Interviewer: What is the target?

Designer: It is a bacterial protein containing a HicB-like antitoxin domain, from a toxin-antitoxin system.

Interviewer: And the site?

Designer: It spans strands carrying histidines and a phenylalanine, a short loop, and a helical stretch where acidic side chains mix with hydrophobic ones. The binder, a 93-residue minibinder, meets it with its second and third helices.

Interviewer: The target sequence is: MLITFKLEKDGKKWHAFCPELEGCHTFGATKEEALKNLKDAVMLYMEDEIENQSMKAVITVVELHKKASHV

The starting binder is: SILRRLQAIILPVVRSLVKAGAKRLDALIADPRITPKDRDLAQRLKKRLGFVGENAVRSVKAGRDLPEVVKDYMAGFNFVMRRMRNIENRVYN

In silico complex, binder last:
Amino acid sequence: MLITFKLEKDGKKWHAFCPELEGCHTFGATKEEALKNLKDAVMLYMEDEIENQSMKAVITVVELHKKASHV
Amino acid sequence: SILRRLQAIILPVVRSLVKAGAKRLDALIADPRITPKDRDLAQRLKKRLGFVGENAVRSVKAGRDLPEVVKDYMAGFNFVMRRMRNIENRVYN
């Protein structure tokens, strides 16, 4: 999975965002602050994705078991 | 203009929803039943919610395409609300 960090000036603040993650926007008074805030926001998405992938993997194994027993 | 009227409706709604979400997160953070892990998560969600609101307000004032602004806002807002409700279920149930 590709994660891009983009940074642009927005008035007196810096706007940092990740276009691959819908709604993932942060701001900071400096470039460094905006990027740190974006890193934290992306970490929230990654933690959530790992948890959901574990549930998806469990569901997939149950599905395959059902198909194998049908044979 | 119709654009100004839509902006005048959207901004108070965004601000009200962010304020309400922040208040619910503050209640979770202060609840003695919350685990340290969930308190940390609630604090990070509150910070995230602030940025969701700031992006929406800045985007509306900058004259960005309103359907895209609303879509972007809803994605960020719903992420925070879903994670917050999961914490509420653990703390209150």

How should we read the results?

Designer: All the structures and binding outcomes are predictions from modeled interfaces, with nothing measured. Each mutant carries one replacement in the binder and is compared with the baseline, the best design up to that point.

Interviewer: What does D72→Q do in the binder's third helix?

Designer: It ranks better and becomes the baseline. Glutamine keeps aspartate's hydrogen bonds to the target's H25 and G23 backbone, and also packs against G23. A longer, neutral side chain may suit a loop that carries the target's acidic E22. The gain comes even though binder R48 loses touch with target A41 and Y45.

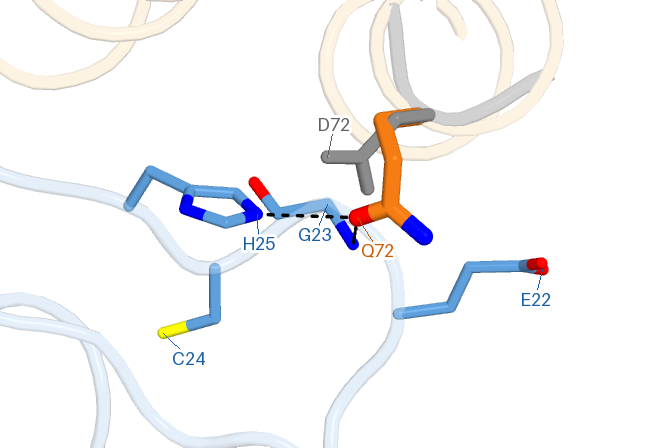
D72→Q beside target E22, G23, C24 and H25, with the old side chain gray, the new one orange and target residues blue. The close-ups each come from a single predicted structure, whose polar contacts are dashed; the text counts only contacts that most of the models share.

Interviewer: And A75→Q, a turn along that helix?

Designer: It is predicted to impair binding severely, so alanine stays. A75 rests against target E22, whereas the mutant cannot be placed reliably on the target. Glutamine may be too large for the space.

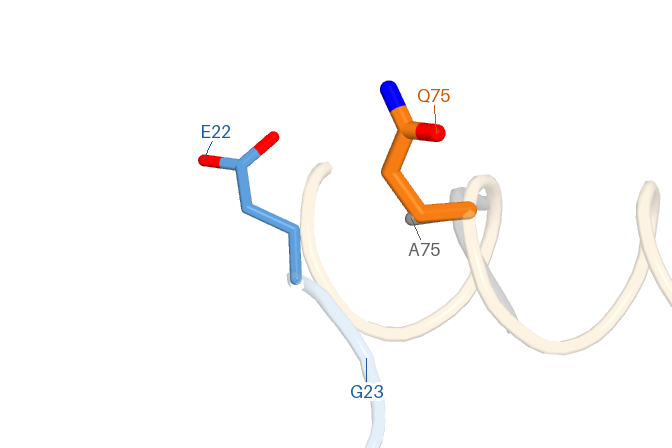
A75→Q near target E22 and G23.

Interviewer: How does R82→Q fare, later in the third helix?

Designer: It underperforms in silico and is dropped. Arginine forms a salt bridge with target D48, while neutral glutamine finds no lasting partner. Binder R48, F79 and R83 also lose contacts, suggesting that this charge pair steadies the surrounding interface.

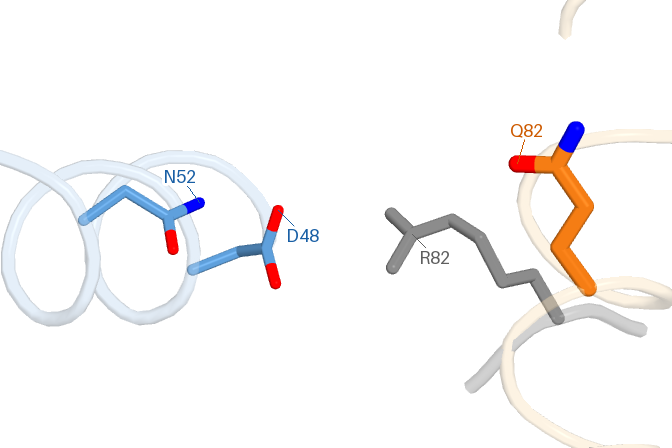
R82→Q with target D48 and N52.

Interviewer: What about Q72→R?

Designer: That ranks worse, and the baseline keeps glutamine. Q72 hydrogen-bonds to target G23 and H25, but arginine yields no dependable pose to compare. Its extra length or its charge could be the problem.

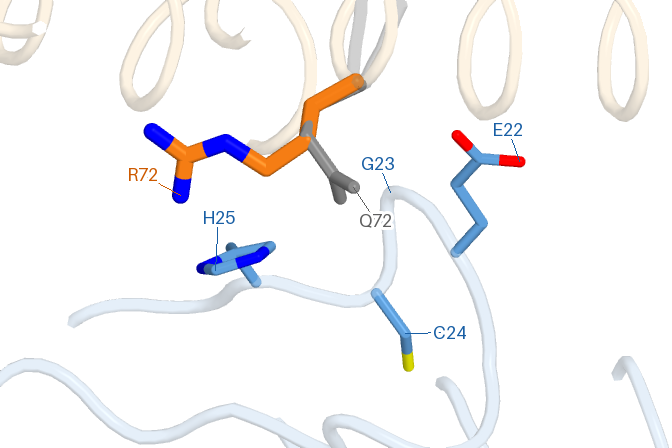
Q72→R alongside target E22, G23, C24 and H25.

Interviewer: In the second helix, what happens with L45→V?

Designer: It is predicted to be harmless, with no real gain, so leucine remains. Binder L45 packs against target L44, which the shorter valine only grazes. That hydrophobic contact seems to contribute little.

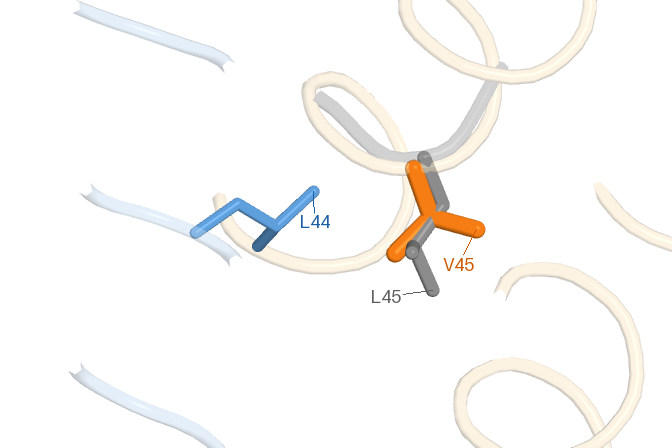
L45→V next to target L44.

Interviewer: And its neighbor, with R44→W?

Designer: Affinity is expected to fall sharply, and the replacement is discarded. Arginine lays its long side chain against target L44 and pairs its charged tip with E47. Tryptophan gives an uncertain binding arrangement, perhaps because its bulky rings cannot do both jobs.

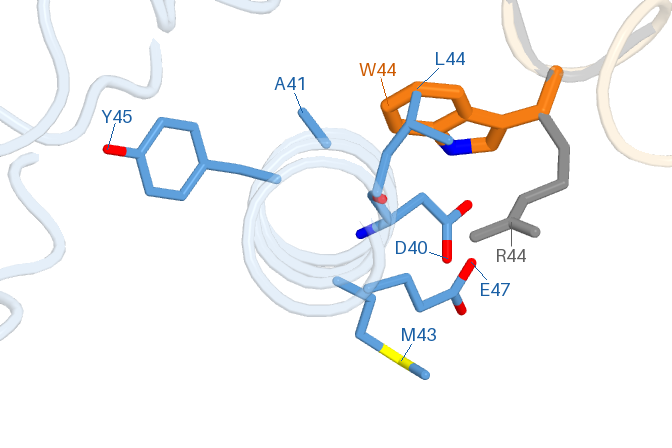
R44→W, with the mutant laid onto the baseline's pose, near target D40, M43, L44 and E47.

Interviewer: What comes of R82→G?

Designer: This mutant ranks worse, leaving the baseline as it is. The salt bridge to target D48 disappears, and binder F79 and R83 each lose a contact, although binder R48 now touches target C24. Glycine can also destabilize a helix, but the missing charge is what it shares with glutamine here.

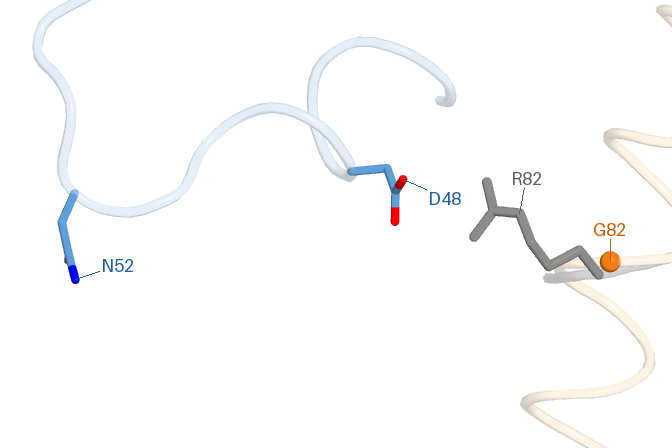
R82→G with target D48 and N52.

Interviewer: How about E54→K, in the second helix?

Designer: It is predicted to be very harmful, so glutamate stays. E54 pairs with target K13 and packs against F27 on the strands. With lysine, the complex has no trustworthy pose. Putting a positive charge opposite K13 plausibly turns attraction into repulsion.

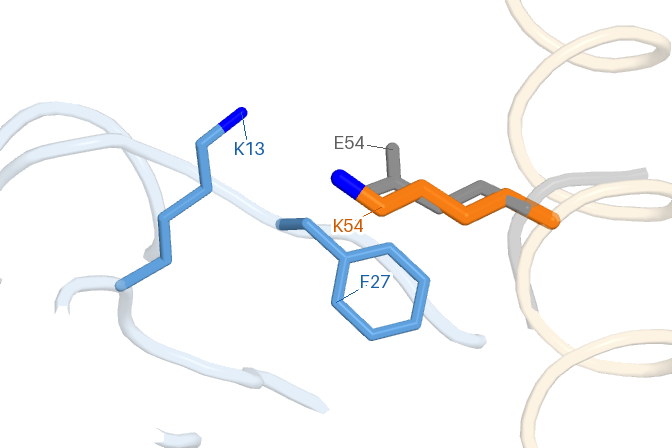
E54→K beside target K13 and F27.

Interviewer: What does R83→Y do in the third helix?

Designer: It underperforms badly in silico and is set aside. Arginine packs against target D48, forms a salt bridge with it and hydrogen-bonds to the L44 backbone. The tyrosine mutant's placement is unclear, but an uncharged ring probably substitutes poorly for that network.

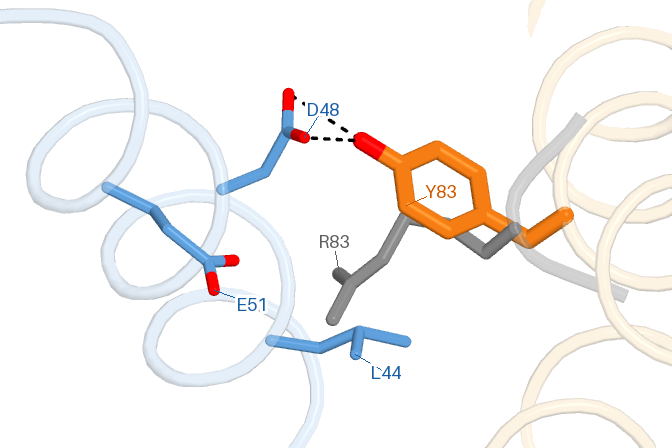
R83→Y near target L44, D48 and E51.

Interviewer: And N55→F, in the second helix?

Designer: It is expected to enhance affinity greatly, and it joins Q72 in the baseline. Asparagine already lies against target H25 and F27, and phenylalanine keeps those partners. Its broad, nonpolar ring likely covers their aromatic surface better than a small amide does. Binder R48 also regains its packing against target A41.

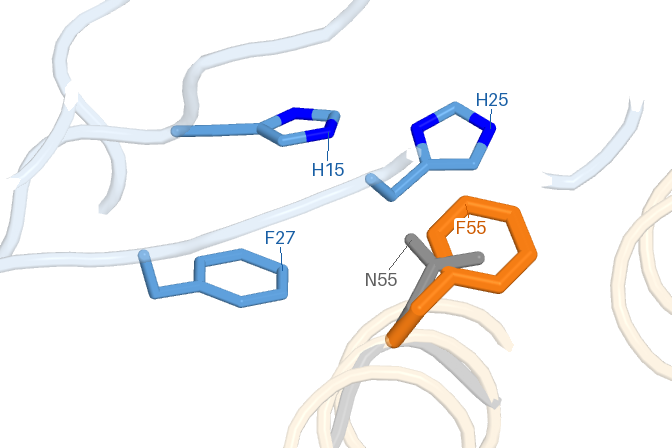
N55→F with target H15, H25 and F27.

Interviewer: What is the result of R48→Q, in that same helix?

Designer: It ranks far better and is carried forward. Arginine hydrogen-bonds to the backbone of target G23 and H25 and packs against A41 and L44. Glutamine retains only the H25 bond and the L44 packing. Elsewhere, binder L45 touches target L44 and F55 reaches target H15, while Q72 stops packing against G23. These shifts don't clearly explain so large a gain, though it may help to remove a bulky charge that has no acidic partner.

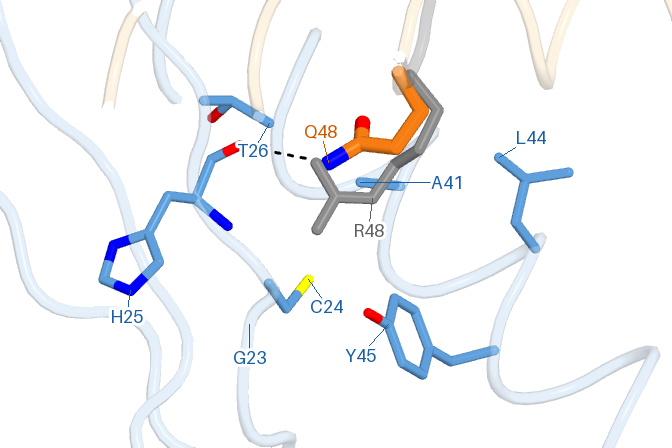
R48→Q among target G23, H25, A41, L44 and Y45.

Interviewer: How does R83→F compare with this baseline?

Designer: It is predicted to impair binding, so arginine is retained. Phenylalanine still leans on target D48 but forms neither the salt bridge nor the hydrogen bond to the L44 backbone. Binder Q48 also slips off target L44. As with tyrosine, a ring apparently cannot replace arginine's polar contacts.

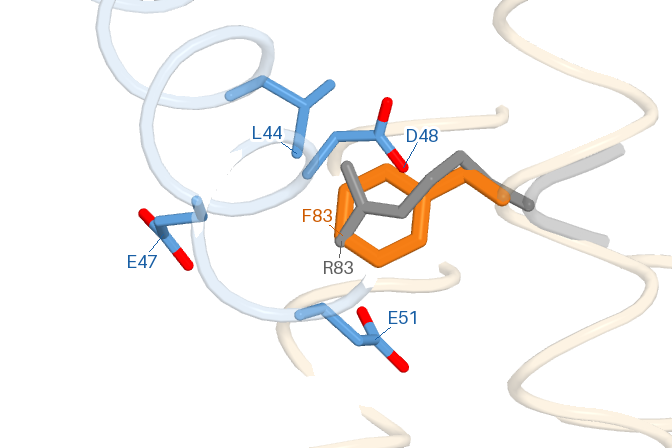
R83→F near target L44, E47, D48 and E51.

Interviewer: What about R44→Y?

Designer: It ranks far worse and goes no further. Tyrosine keeps the packing against target L44 and adds some against D40, but the salt bridge to E47 is gone. Together with the tryptophan result, this suggests that the position needs arginine's charge or flexibility more than extra surface.

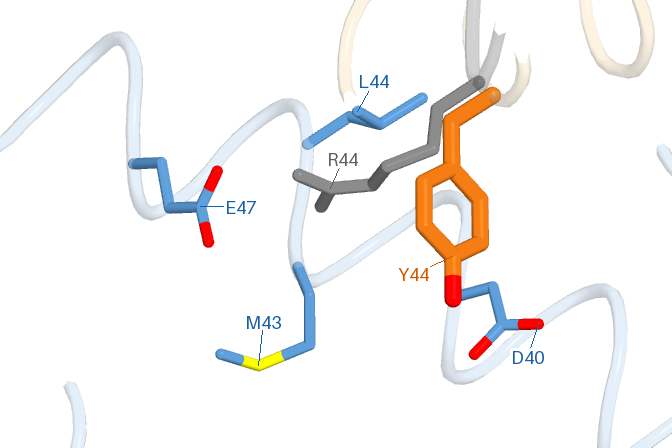
R44→Y beside target D40, M43, L44 and E47.

Interviewer: And Q72→L, facing the target's loop?

Designer: A large loss of affinity is expected, so Q72 remains. Leucine merely packs against target E22, giving up the hydrogen bonds to H25 and the G23 backbone. It is close to glutamine in size, which points to the polar amide as the useful feature.

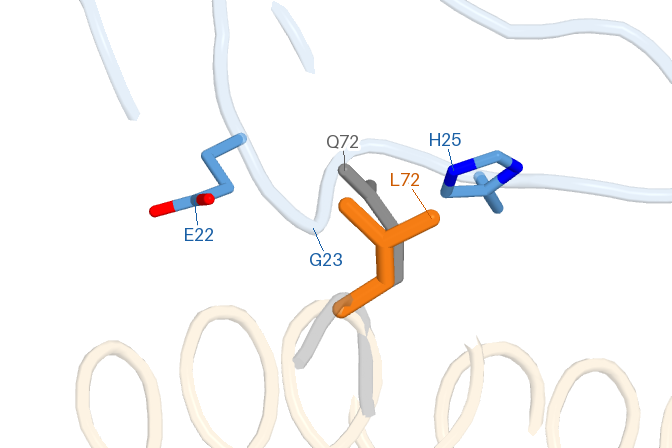
Q72→L with target E22, G23 and H25.

Interviewer: What happens with F79→I, in the third helix?

Designer: The mutant underperforms in silico, and phenylalanine stays. Its ring spans target L44, Y45 and D48, whereas isoleucine reaches only Y45. Binder Q48 gains packing against Y45, and R83 switches its salt bridge from target D48 to E47. The smaller side chain seems to cover this patch less well despite those adjustments.

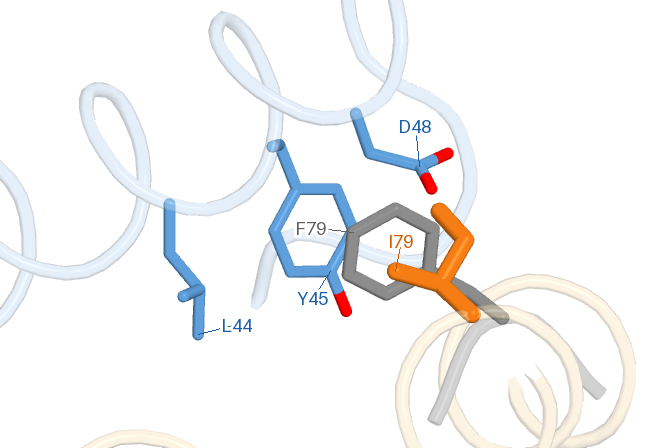
F79→I against target L44, Y45 and D48.

Interviewer: How does K47→I fare in the second helix?

Designer: It ranks about the same, so the baseline keeps lysine. K47 has a salt bridge to target D40 and a hydrogen bond to N37, while isoleucine makes no consistent contact. Lysine also sits near the target's positive K36, so relief from that repulsion may offset the lost bonds.

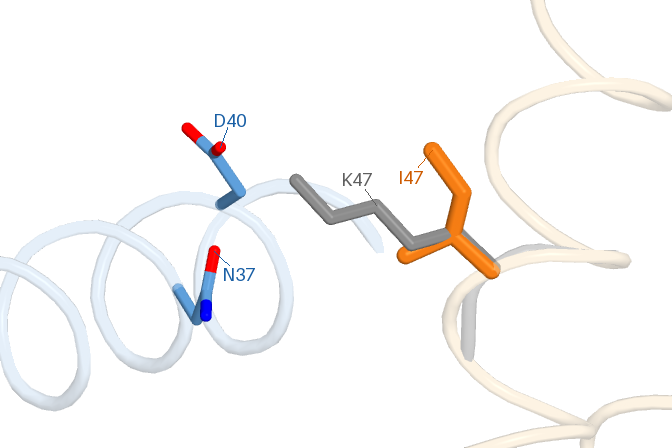
K47→I near target N37 and D40.

Interviewer: And E54→L?

Designer: It is predicted to impair binding strongly and is not kept. Leucine preserves the packing against target F27 but loses the salt bridge to K13. Lysine and leucine both lack the negative charge, which therefore looks like the main requirement here.

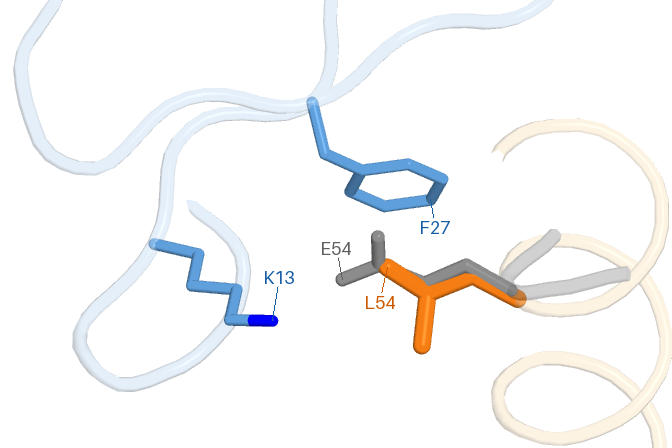
E54→L beside target K13 and F27.

Interviewer: What does A75→S do?

Designer: It is predicted to be harmless but no more helpful, so alanine stays. Serine keeps the packing against target E22 and adds hydrogen bonds to its side chain and backbone. Those may only repay the cost of taking the hydroxyl away from water. Given the glutamine result, small size seems to matter most.

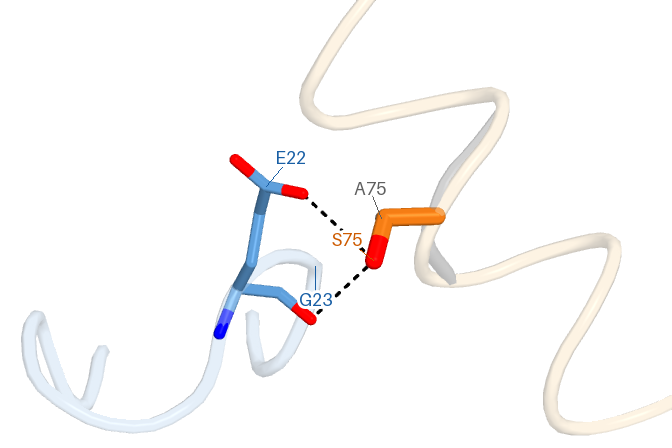
A75→S near target E22 and G23.

Interviewer: Which design comes out best overall?

Designer: The one with D72→Q + N55→F + R48→Q. It ranks far better than the start, and its interface is predicted with confidence.

Its sequence is: SILRRLQAIILPVVRSLVKAGAKRLDALIADPRITPKDRDLAQRLKKQLGFVGEFAVRSVKAGRDLPEVVKQYMAGFNFVMRRMRNIENRVYN

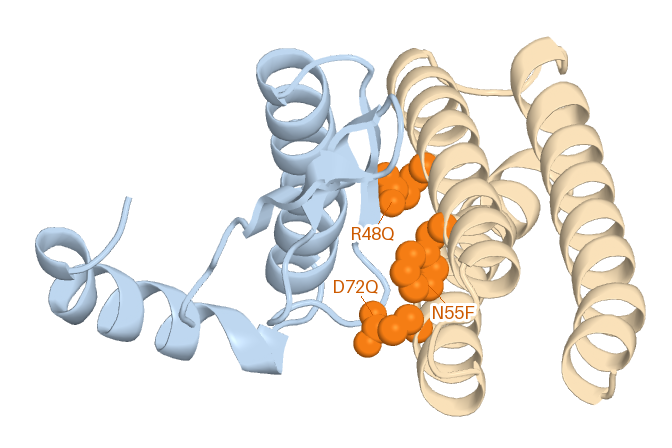
The final complex, with the target pale blue, the binder pale orange and the side chains that differ from the start as orange spheres.

Interviewer: So what does this target want from a binder?

Designer: The predictions favor aromatic packing and neutral hydrogen bonding, flanked by matched charges. Binder F55 covers the target's H15, H25 and F27, and F79 covers its L44, Y45 and D48. Glutamine is preferred at binder positions 48 and 72, bonding to target H25 and, from 72, the G23 backbone. The favored charges are binder E54 opposite target K13, R44 opposite E47, and R82 and R83 opposite D48. Binder F51, R58 and K71 also contact the target, but no mutant tests their importance.

Position 75 is best kept small, as alanine or serine, while 45 tolerates valine and 47 tolerates isoleucine. The predictions argue against aromatic rings at 44 or 83, removing the charge at 54 or 82, leucine or arginine at 72, glutamine at 75, and shrinking F79 to isoleucine. A ring is favored where it meets the target's own rings, and disfavored where it displaces a salt bridge.